The target is mannitol-1-phosphate 5-dehydrogenase from Enterobacteriaceae, modelled with this sequence: MKALHFGAGNIGRGFIGKLLADAGIQLTFADVNQVVLDALNARHSYQVHVVGETEQVDTVSGVNAVSSIGDDVVDLIAQVDLVTTAVGPVVLERIAPAIAKGLVKRKEQGNESPLNIIACENMVRGTTQLKGHVMNALPEDAKAWVEEHVGLSIPPLTASCRLRLLQPTIRWK

The starting design is a 65-residue minibinder with three helices: SEAMMQKVIKAIGRFYYLQNVKSEFANSEGKSEEERQALRDEIEALKKEIIEVSGDESFKSILNQ

Co-folded model of the target and the binder:
């Protein structure tokens, strides 16, 4: 199982990356910060430092990184099982065209494997906003295919994850 | 597997909501002590839920930040 995570900052690495890696998911980060990209790709690991009464240091391993600008994220979206984002509201709009291109490439390759896309954003209905941006960037003839094969699920602020979030052809109603 | 994906999605959603409630508490200076205590109780309940869903006690320290 493979995942692409947009946003290699503190939340992306400290919680989301650890959660995904501990689940045995092959994780690639996407970011624009070349210092972070180079560090992740030099070691394929990073440490999560939690300081309190005692220091806890967790190592997350088996990771790599790509620029969120360019074709690498497009290629990955065509192949992965999960896309997550922790980039903030302005950057959500900026990554949507690349996500749309990746979904078109996924369709052209005949990859009908389910894909879940989750915006892990500190904003109301972040995945709904991301869906709007992605659908606006899609060519008209790809929209029906994306609705069928891609779960743009909303992890609501108060709602639990439900079985319907794992069924990309069935939306929350 | 599907069960693993469900746990991942749920844990992410609860973590995201936890950050929002922490922010609300940090901005609660003008609220009553009853309202502030309710926010603290919700924060602790969310931390426990995330650990339970993830099955990973190592998140305890991470969630306390």
């Amino acid at each position: 199982m493979k995942a692409l995570h947009f946003g290699a900052g503190n939340i992306g690495r400290g919680f989301i990356g650890k959660l995904l890696a501990d689940a045995g998911i092959q994780l690639t980060f996407a970011d624009v910060n070349q210092v972070v990209l180079d560090a992740l790709n030099a070691r394929h690991s990073y440490q999560v430092h939690v300081v309190g009464e005692t220091e806890q240091v967790d190592t997350v391993s088996g990771v790599n990184a790509v620029s969120s600008i360019g074709d690498d994220v497009v290629d990955l979206i065509a192949q992965v099982d999960l896309v997550t984002t922790a980039v903030g509201p302005v950057v959500l709009e900026r990554i949507a065209p690349a996500i749309a291109k990746g979904l078109v490439k996924r369709k052209e390759q005949g990859n009908e494997s389910p894909l879940n896309i989750i915006a892990c954003e500190n904003m109301v209905r972040g995945t709904t906003q991301l869906k709007g941006h992605v659908m606006n960037a899609l060519p008209e003839d790809a929209k029906a295919w994306v609705e069928e094969h891609v779960g743009l699920s909303i992890p609501p602020l108060t709602a639990s994850c439900r079985l319907r979030l794992l069924q990309p052809t069935i939306r929350w109603k | 597997s599907e069960a693993m994906m469900q746990k991942v999605i749920k844990a992410i959603g609860r973590f995201y909501y936890l950050q929002n409630v922490k922010s609300e508490f940090a901005n609660s200076e003008g609220k009553s002590e009853e309202e502030r205590q309710a926010l603290r109780d919700e924060i602790e309940a969310l931390k426990k839920e995330i650990i339970e869903v993830s099955g990973d006690e190592s998140f305890k320290s991470i969630l306390n930040q």

The site centres on a target helix carrying Phe15, Lys18, Leu19 and Asp22. The binder's first helix reaches from there to the target's Met1 and to the stretch from Ile118 to Met123, while its third helix meets target Val50 and Gln56. All the structures here are computed, as is every verdict on whether a swap strengthens, weakens or preserves binding. Each variant is compared with the parent sequence, meaning the best design so far, and every swap is in the binder.

## Variant 1: positions 2 and 16

With Glu2Arg and Tyr16Phe, predicted affinity is about the same, so the parent sequence stays. Position 2 makes no steady contact with either charge. In the first helix, Tyr16 lies against target Cys120, Glu121 and Met123, whereas phenylalanine keeps only Cys120. The tyrosine hydroxyl appears to add little.

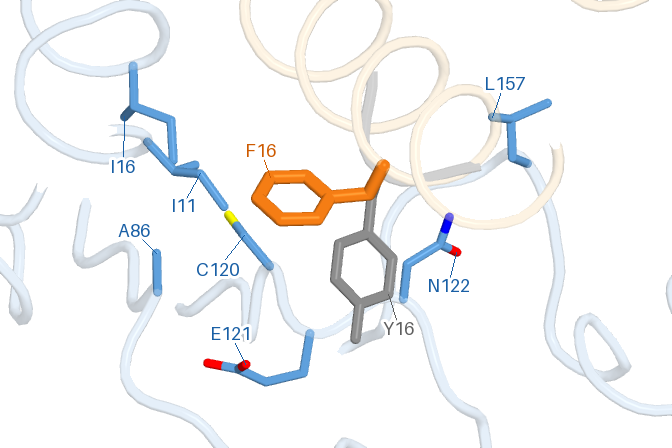
Tyr16Phe near target Cys120 and Glu121, with the old side chain gray, the new one orange and target residues blue. These views use one predicted model apiece and draw its polar contacts as dashes; the text follows the consensus of the predictions, so the two can differ.

## Variant 2: positions 17 and 35

Tyr17Glu and Glu35Tyr raise predicted affinity, and both are carried forward. Glu17 rests on target Thr158, where tyrosine had no steady contact; position 35 makes none before or after. The binder also shifts, bringing its Ile9 to target Asn116 and its Ser61 to target Val51. The gain may come from this repositioning, and neither swap can be credited alone.

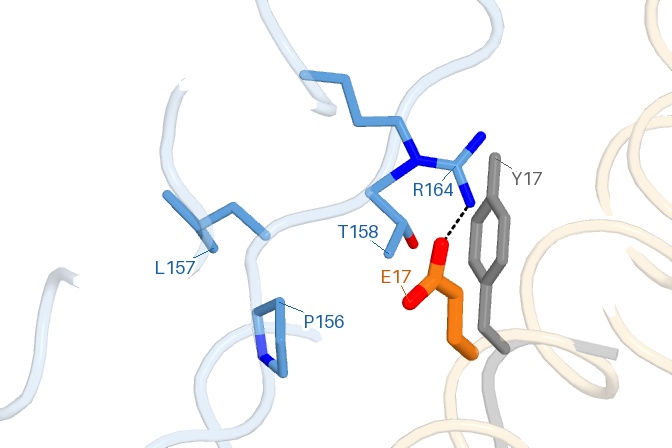
Tyr17Glu beside target Pro156, Leu157 and Thr158.

## Variant 3: positions 17 and 59

Predicted affinity is far lower with Glu17Gly and Phe59Val, which are discarded. In the parent sequence, Glu17 touches target Thr158, and Phe59 in the third helix covers target Phe15, Lys18 and Leu19. The variant yields no reliable bound structure. Valine may be too small to replace the ring, and glycine may destabilize the first helix.

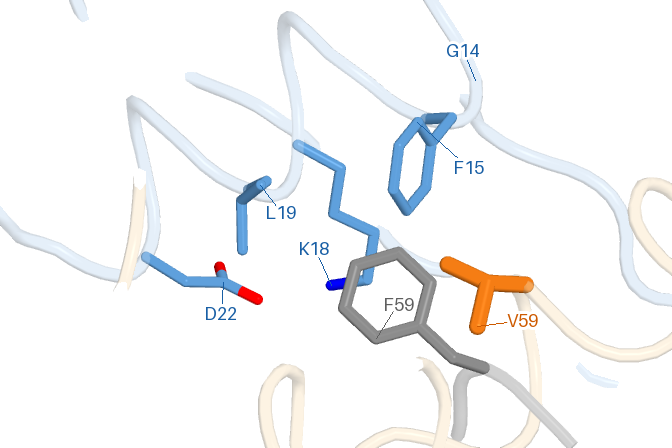
Phe59Val beside target Phe15, Lys18 and Leu19.

## Variant 4: position 16

Tyr16His alone gives higher predicted affinity and joins the parent sequence. The tyrosine was hydrogen bonding to the backbone of target Met123. As the binder shifts, histidine nestles against target Cys120 and Glu121 and bonds to the backbone at Glu121, Met123 and Gly126. A smaller ring that can donate and accept hydrogen bonds plausibly fits this loop better.

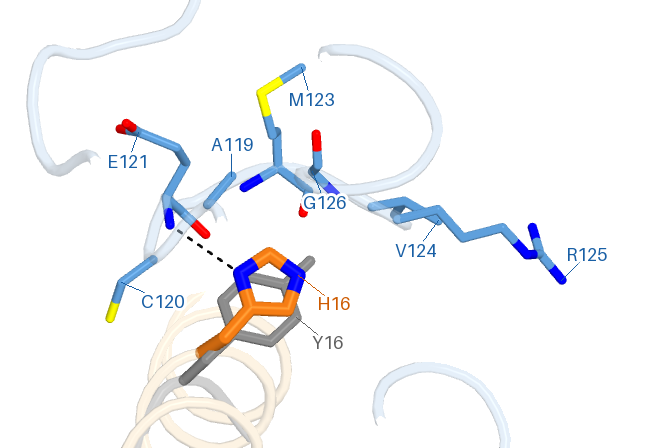
Tyr16His among target Cys120, Glu121, Met123 and Gly126.

## Variant 5: positions 4 and 7

Met4Ile with Lys7Met lifts predicted affinity, and the parent sequence takes both. Position 4 trades target Ala23 for Met1. Lys7 had no steady partner, while methionine grazes target Leu19 and Ala23. Binder Val8 also gains target Leu20, although His16 loses its bond to target Gly126. A more hydrophobic start to the first helix probably suits this nonpolar patch.

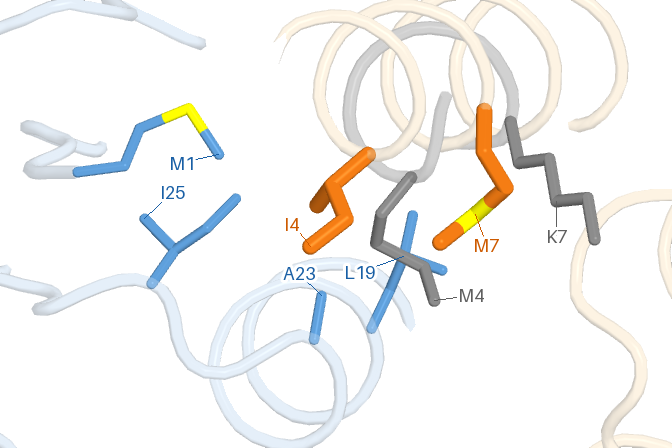
Met4Ile and Lys7Met near target Met1, Leu19 and Ala23.

## Variant 6: positions 2 and 54

Glu2Asn and Ser54Ile leave predicted affinity essentially unchanged and are not kept. Position 2 still has no partner. In the second helix, Ser54 only brushes target Leu19, whereas isoleucine sits against both Leu19 and Phe15. Lost contacts from binder Val8, Phe15 and His16 may offset that extra packing.

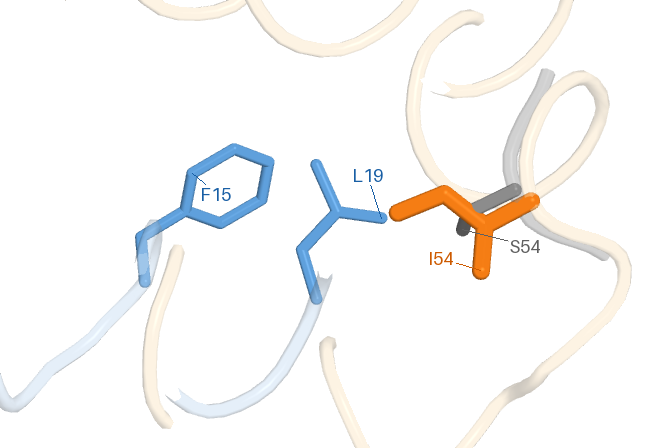
Ser54Ile beside target Phe15 and Leu19.

## Variant 7: positions 11 and 63

Combining Ala11Thr with Leu63Tyr makes predicted affinity much lower, and the pair is dropped. Threonine adds target Phe15 to alanine's contact with Leu19, and Tyr63 meets target Phe15 as leucine did. However, the binder shifts, and its Val8, Ile9 and Asn20 each lose a contact. Larger, more polar side chains may crowd this hydrophobic centre, though either swap could be responsible.

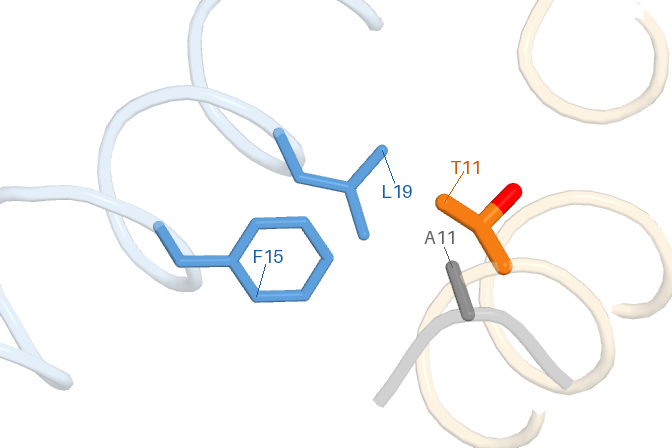
Ala11Thr beside target Phe15 and Leu19.

## Variant 8: positions 42, 58 and 65

Glu42Gln, Ser58Asn and Gln65Arg together send predicted affinity sharply lower, so the parent sequence stands. Ser58 hydrogen bonds to target Lys18 and, through its backbone, to Gln56; asparagine makes neither bond. Arg65 gives up glutamine's contact with target Val50, and position 42 loses a faint touch on target Ser160. With binder Ser61 and Ile62 also losing contacts, a loosened third helix is a likely explanation.

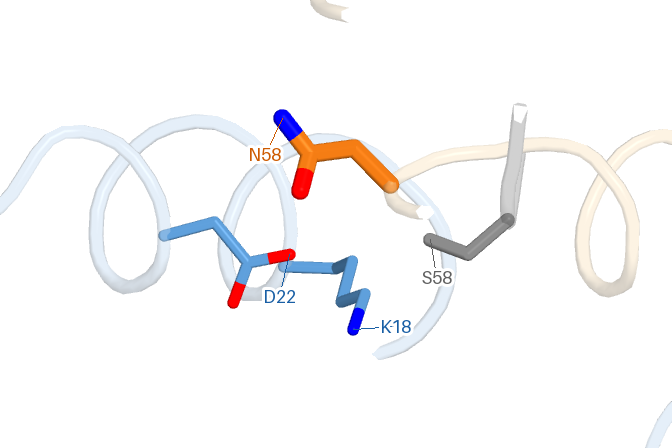
Ser58Asn near target Lys18 and Asp22.

## Variant 9: positions 19 and 20

Predicted affinity is lower for Gln19His with Asn20Thr, and neither is retained. Position 19 in the first helix is marginal either way, skimming target Asn122. Asn20 hydrogen bonds to the backbone of target Met123, a bond the shorter threonine fails to make. That may contribute, as may the hydrophobic contacts lost by binder Val8 and Ile62.

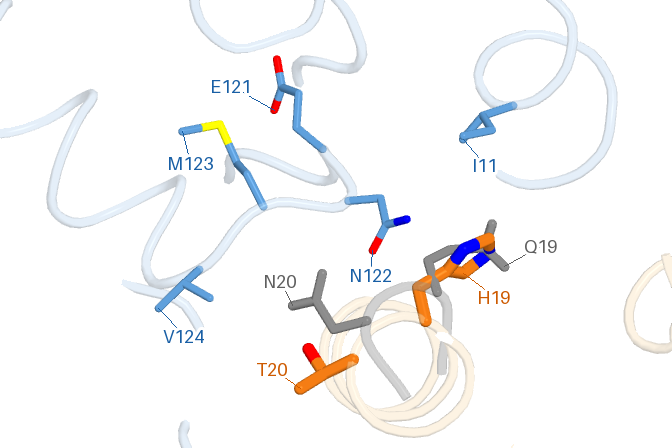
Gln19His and Asn20Thr near target Ile11, Asn122 and Met123.

## Variant 10: position 6

Gln6Asp makes no real difference to predicted affinity and is set aside. Neither side chain has a steady contact with the target, which probably explains why this first-helix position accepts a negative charge.

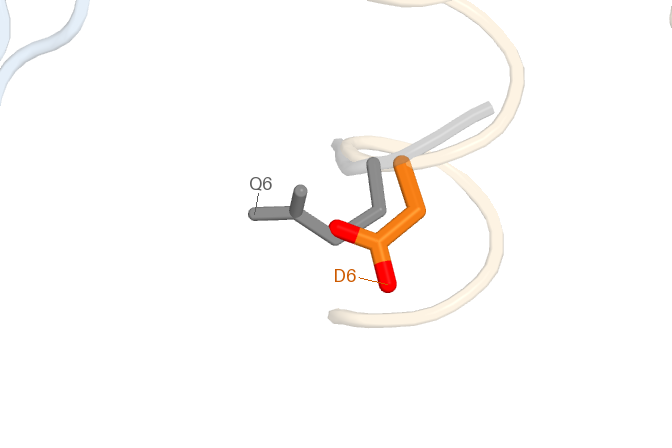
Gln6Asp, with no target residue close enough to be drawn.

## Variant 11: position 15

Under Phe15Leu, predicted affinity holds level, and the parent sequence keeps phenylalanine. The binder's ring lies against target Phe15 and Cys120. Leucine preserves both contacts and adds target Ile16, suggesting that hydrophobic bulk serves here whether or not it is aromatic.

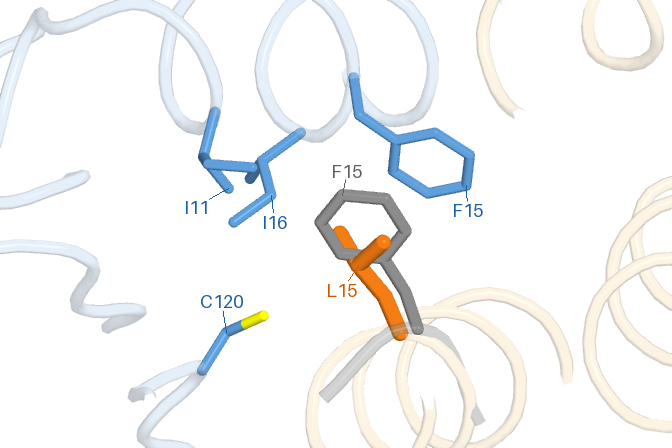
Phe15Leu among target Ile11, Phe15, Ile16 and Cys120.

## Variant 12: positions 54, 59 and 61

Ser54Ile, Phe59Tyr and Ser61Pro bring higher predicted affinity, and all enter the parent sequence. Ile54 again covers target Phe15 and Leu19. Tyr59 keeps the old ring's packing and adds hydrogen bonds to target Asp22 and the backbone of Lys18 and Leu19. Pro61 leans on target Val50 and Gln56, giving up serine's bond to Gln56. Since Ser54Ile brought no gain in variant 6, the tyrosine's bonds are an attractive explanation, but the swaps are not separated.

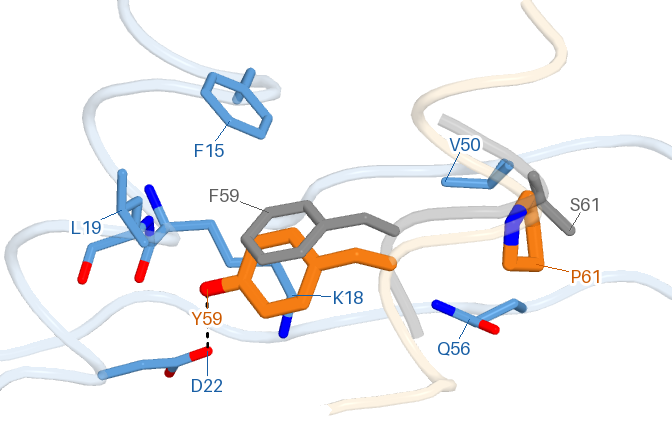
Phe59Tyr and Ser61Pro with target Phe15, Lys18, Leu19, Asp22, Val50 and Gln56.

## Variant 13: positions 4, 12 and 61

With Ile4Leu, Ile12Leu and Pro61Tyr, predicted affinity falls, and the swaps are dropped. Leu4 adds target Ala23 to Met1, Leu12 reaches beyond target Leu19 to Ile16, Ile118 and Cys120, and Tyr61 keeps proline's partners. Meanwhile binder Met7, Val8 and Phe15 each lose a contact. The leucines may disturb their neighbours' fit, but the contacts do not clearly explain the decline.

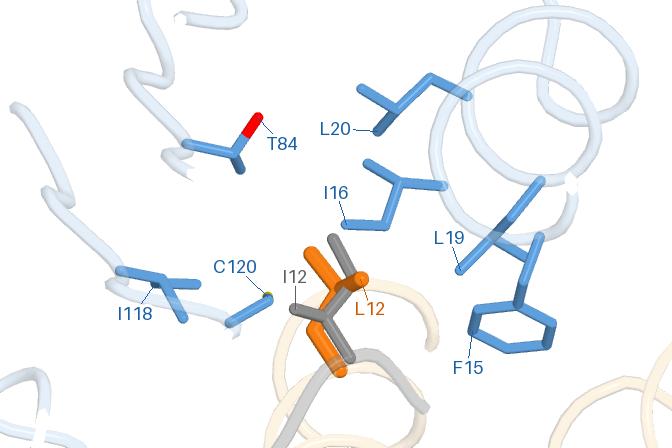
Ile12Leu among target Ile16, Leu19, Ile118 and Cys120.

## Variant 14: positions 35 and 42

Tyr35Phe and Glu42Ile, both in the second helix, keep predicted affinity about even and are not adopted. Phe35 reaches target Gln167, where tyrosine had no steady contact. Glu42 forms a salt bridge with target Arg164 in the current parent sequence, and isoleucine trades it for packing on Leu163. The bridge appears to be replaceable.

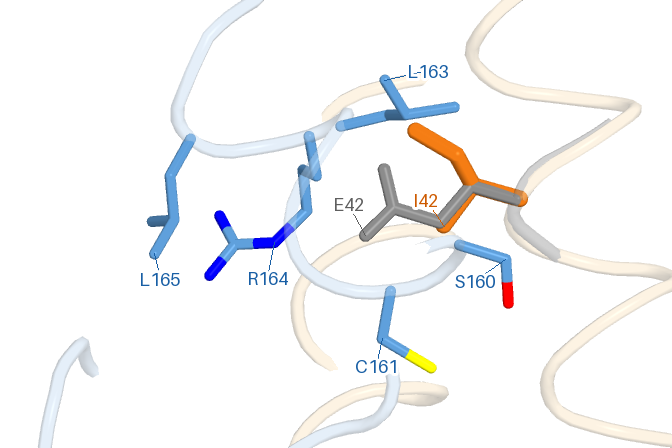
Glu42Ile near target Leu163 and Arg164.

## Variant 15: positions 1, 42 and 59

Ser1Tyr, Glu42Asp and Tyr59Phe lower predicted affinity, leaving the parent sequence in place. Position 1 only grazes target Met1 either way, and the shorter Asp42 loses the bridge to target Arg164. Phe59 keeps its packing but loses the hydrogen bonds to target Lys18, Leu19 and Asp22. Because variant 14 gave up the bridge without net cost, the missing hydroxyl is the likelier cause.

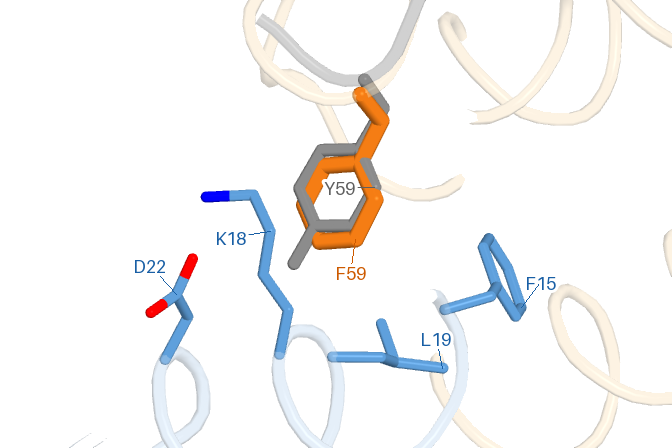
Tyr59Phe beside target Phe15, Lys18, Leu19 and Asp22.

## Variant 16: position 39

Predicted affinity barely moves with Leu39Ile, so leucine stays. Neither residue at this second-helix position steadily touches the target, and the swap preserves size and hydrophobicity.

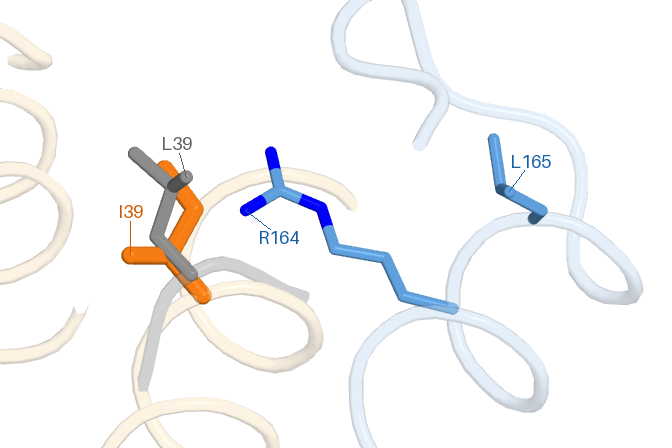
Leu39Ile near target Arg164 and Leu165.

## Variant 17: positions 15 and 17

Phe15Tyr with Glu17Ser gives similar predicted affinity and is not taken up. Tyrosine meets target Phe15 and Cys120 just as phenylalanine does, so there seems to be room for a hydroxyl. Glu17 no longer has a steady contact in the parent sequence, and serine merely skims target Pro156.

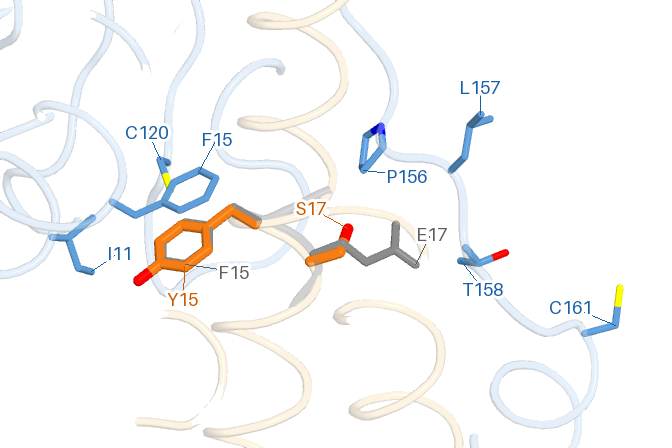
Phe15Tyr and Glu17Ser near target Phe15, Cys120 and Pro156.

## Variant 18: position 59

Tyr59Gln alone makes predicted affinity far lower and is rejected. Glutamine still touches target Lys18 and hydrogen bonds to Asp22, but loses the packing on Phe15 and Leu19 and the bonds to the backbone. Binder Phe15, His16 and Asn20 lose contacts too. A polar tip seems insufficient without the ring, consistent with the poor showing of the valine variant.

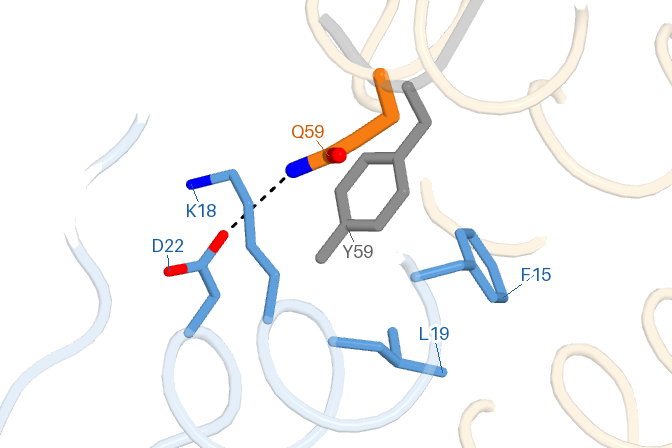
Tyr59Gln beside target Phe15, Lys18, Leu19 and Asp22.

## Variant 19: positions 14, 16 and 60

Arg14Thr, His16Gln and Lys60Leu leave predicted affinity roughly where it was, and none is kept. Position 14 loses only a light touch on target Pro156, and position 60 has no steady contact. Gln16 loses target Pro155 but preserves histidine's packing on Cys120 and Glu121 and its bond to the Glu121 backbone, so it may fill the same role. Binder Asn20 loses its bond to target Met123 without a net penalty.

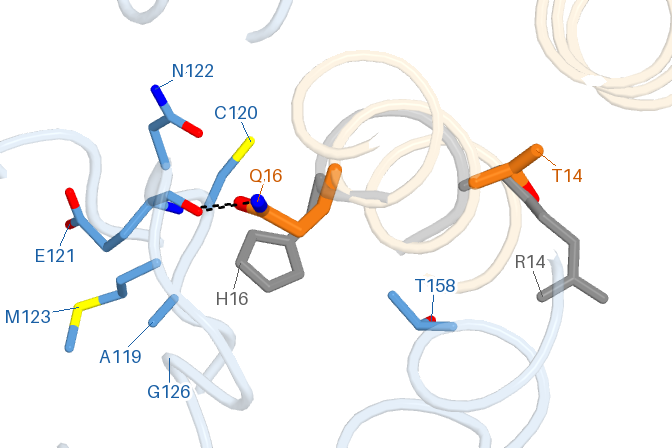
His16Gln and Arg14Thr near target Cys120, Glu121 and Thr158.

## The final design

The best design is variant 12, with a confidently modelled interface and far higher predicted affinity than the start. It carries Met4Ile, Lys7Met, Tyr16His, Tyr17Glu, Glu35Tyr, Ser54Ile, Phe59Tyr and Ser61Pro.

Its sequence is: SEAIMQMVIKAIGRFHELQNVKSEFANSEGKSEEYRQALRDEIEALKKEIIEVIGDESYKPILNQ

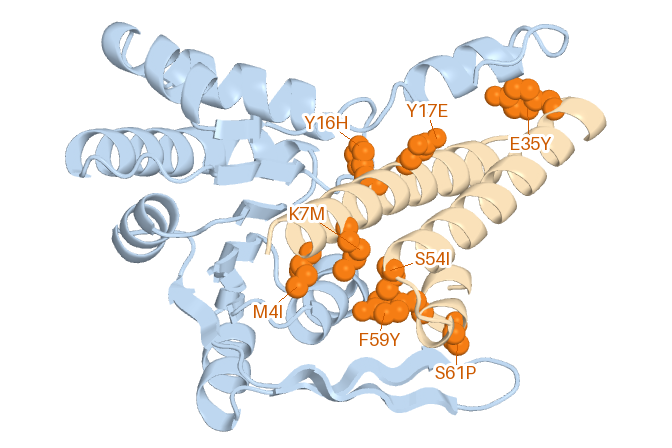
The final complex, with the target pale blue, the binder pale orange and side chains that differ from the start as orange spheres.

## What this target wants

The predictions favor hydrophobic cover for target Phe15 and Leu19, supplied by binder Met7, Val8, Ile12, Phe15, Ile50, Ile54, Ile62 and Leu63. Binder position 59 has the clearest requirement: an aromatic ring over that patch, preferably tyrosine, whose hydroxyl can reach target Asp22 and the nearby backbone. Position 15 accepts phenylalanine, leucine or tyrosine.

Around this centre, they favor a compact hydrogen-bonding side chain at binder position 16, histidine or perhaps glutamine, facing the backbone of target Glu121. Keeping binder Ala11, Asn20, Ser58, Leu63 and Gln65 looks prudent, although each was changed only alongside other swaps. Positions 2, 6, 14, 39 and 60 tolerate the changes tried, and the salt bridge from position 42 seems optional.

Above all, the predictions argue against removing the ring at position 59. They also caution against crowding target Phe15 with larger polar residues, loosening the third helix, or adding contacts that cost neighbouring residues theirs.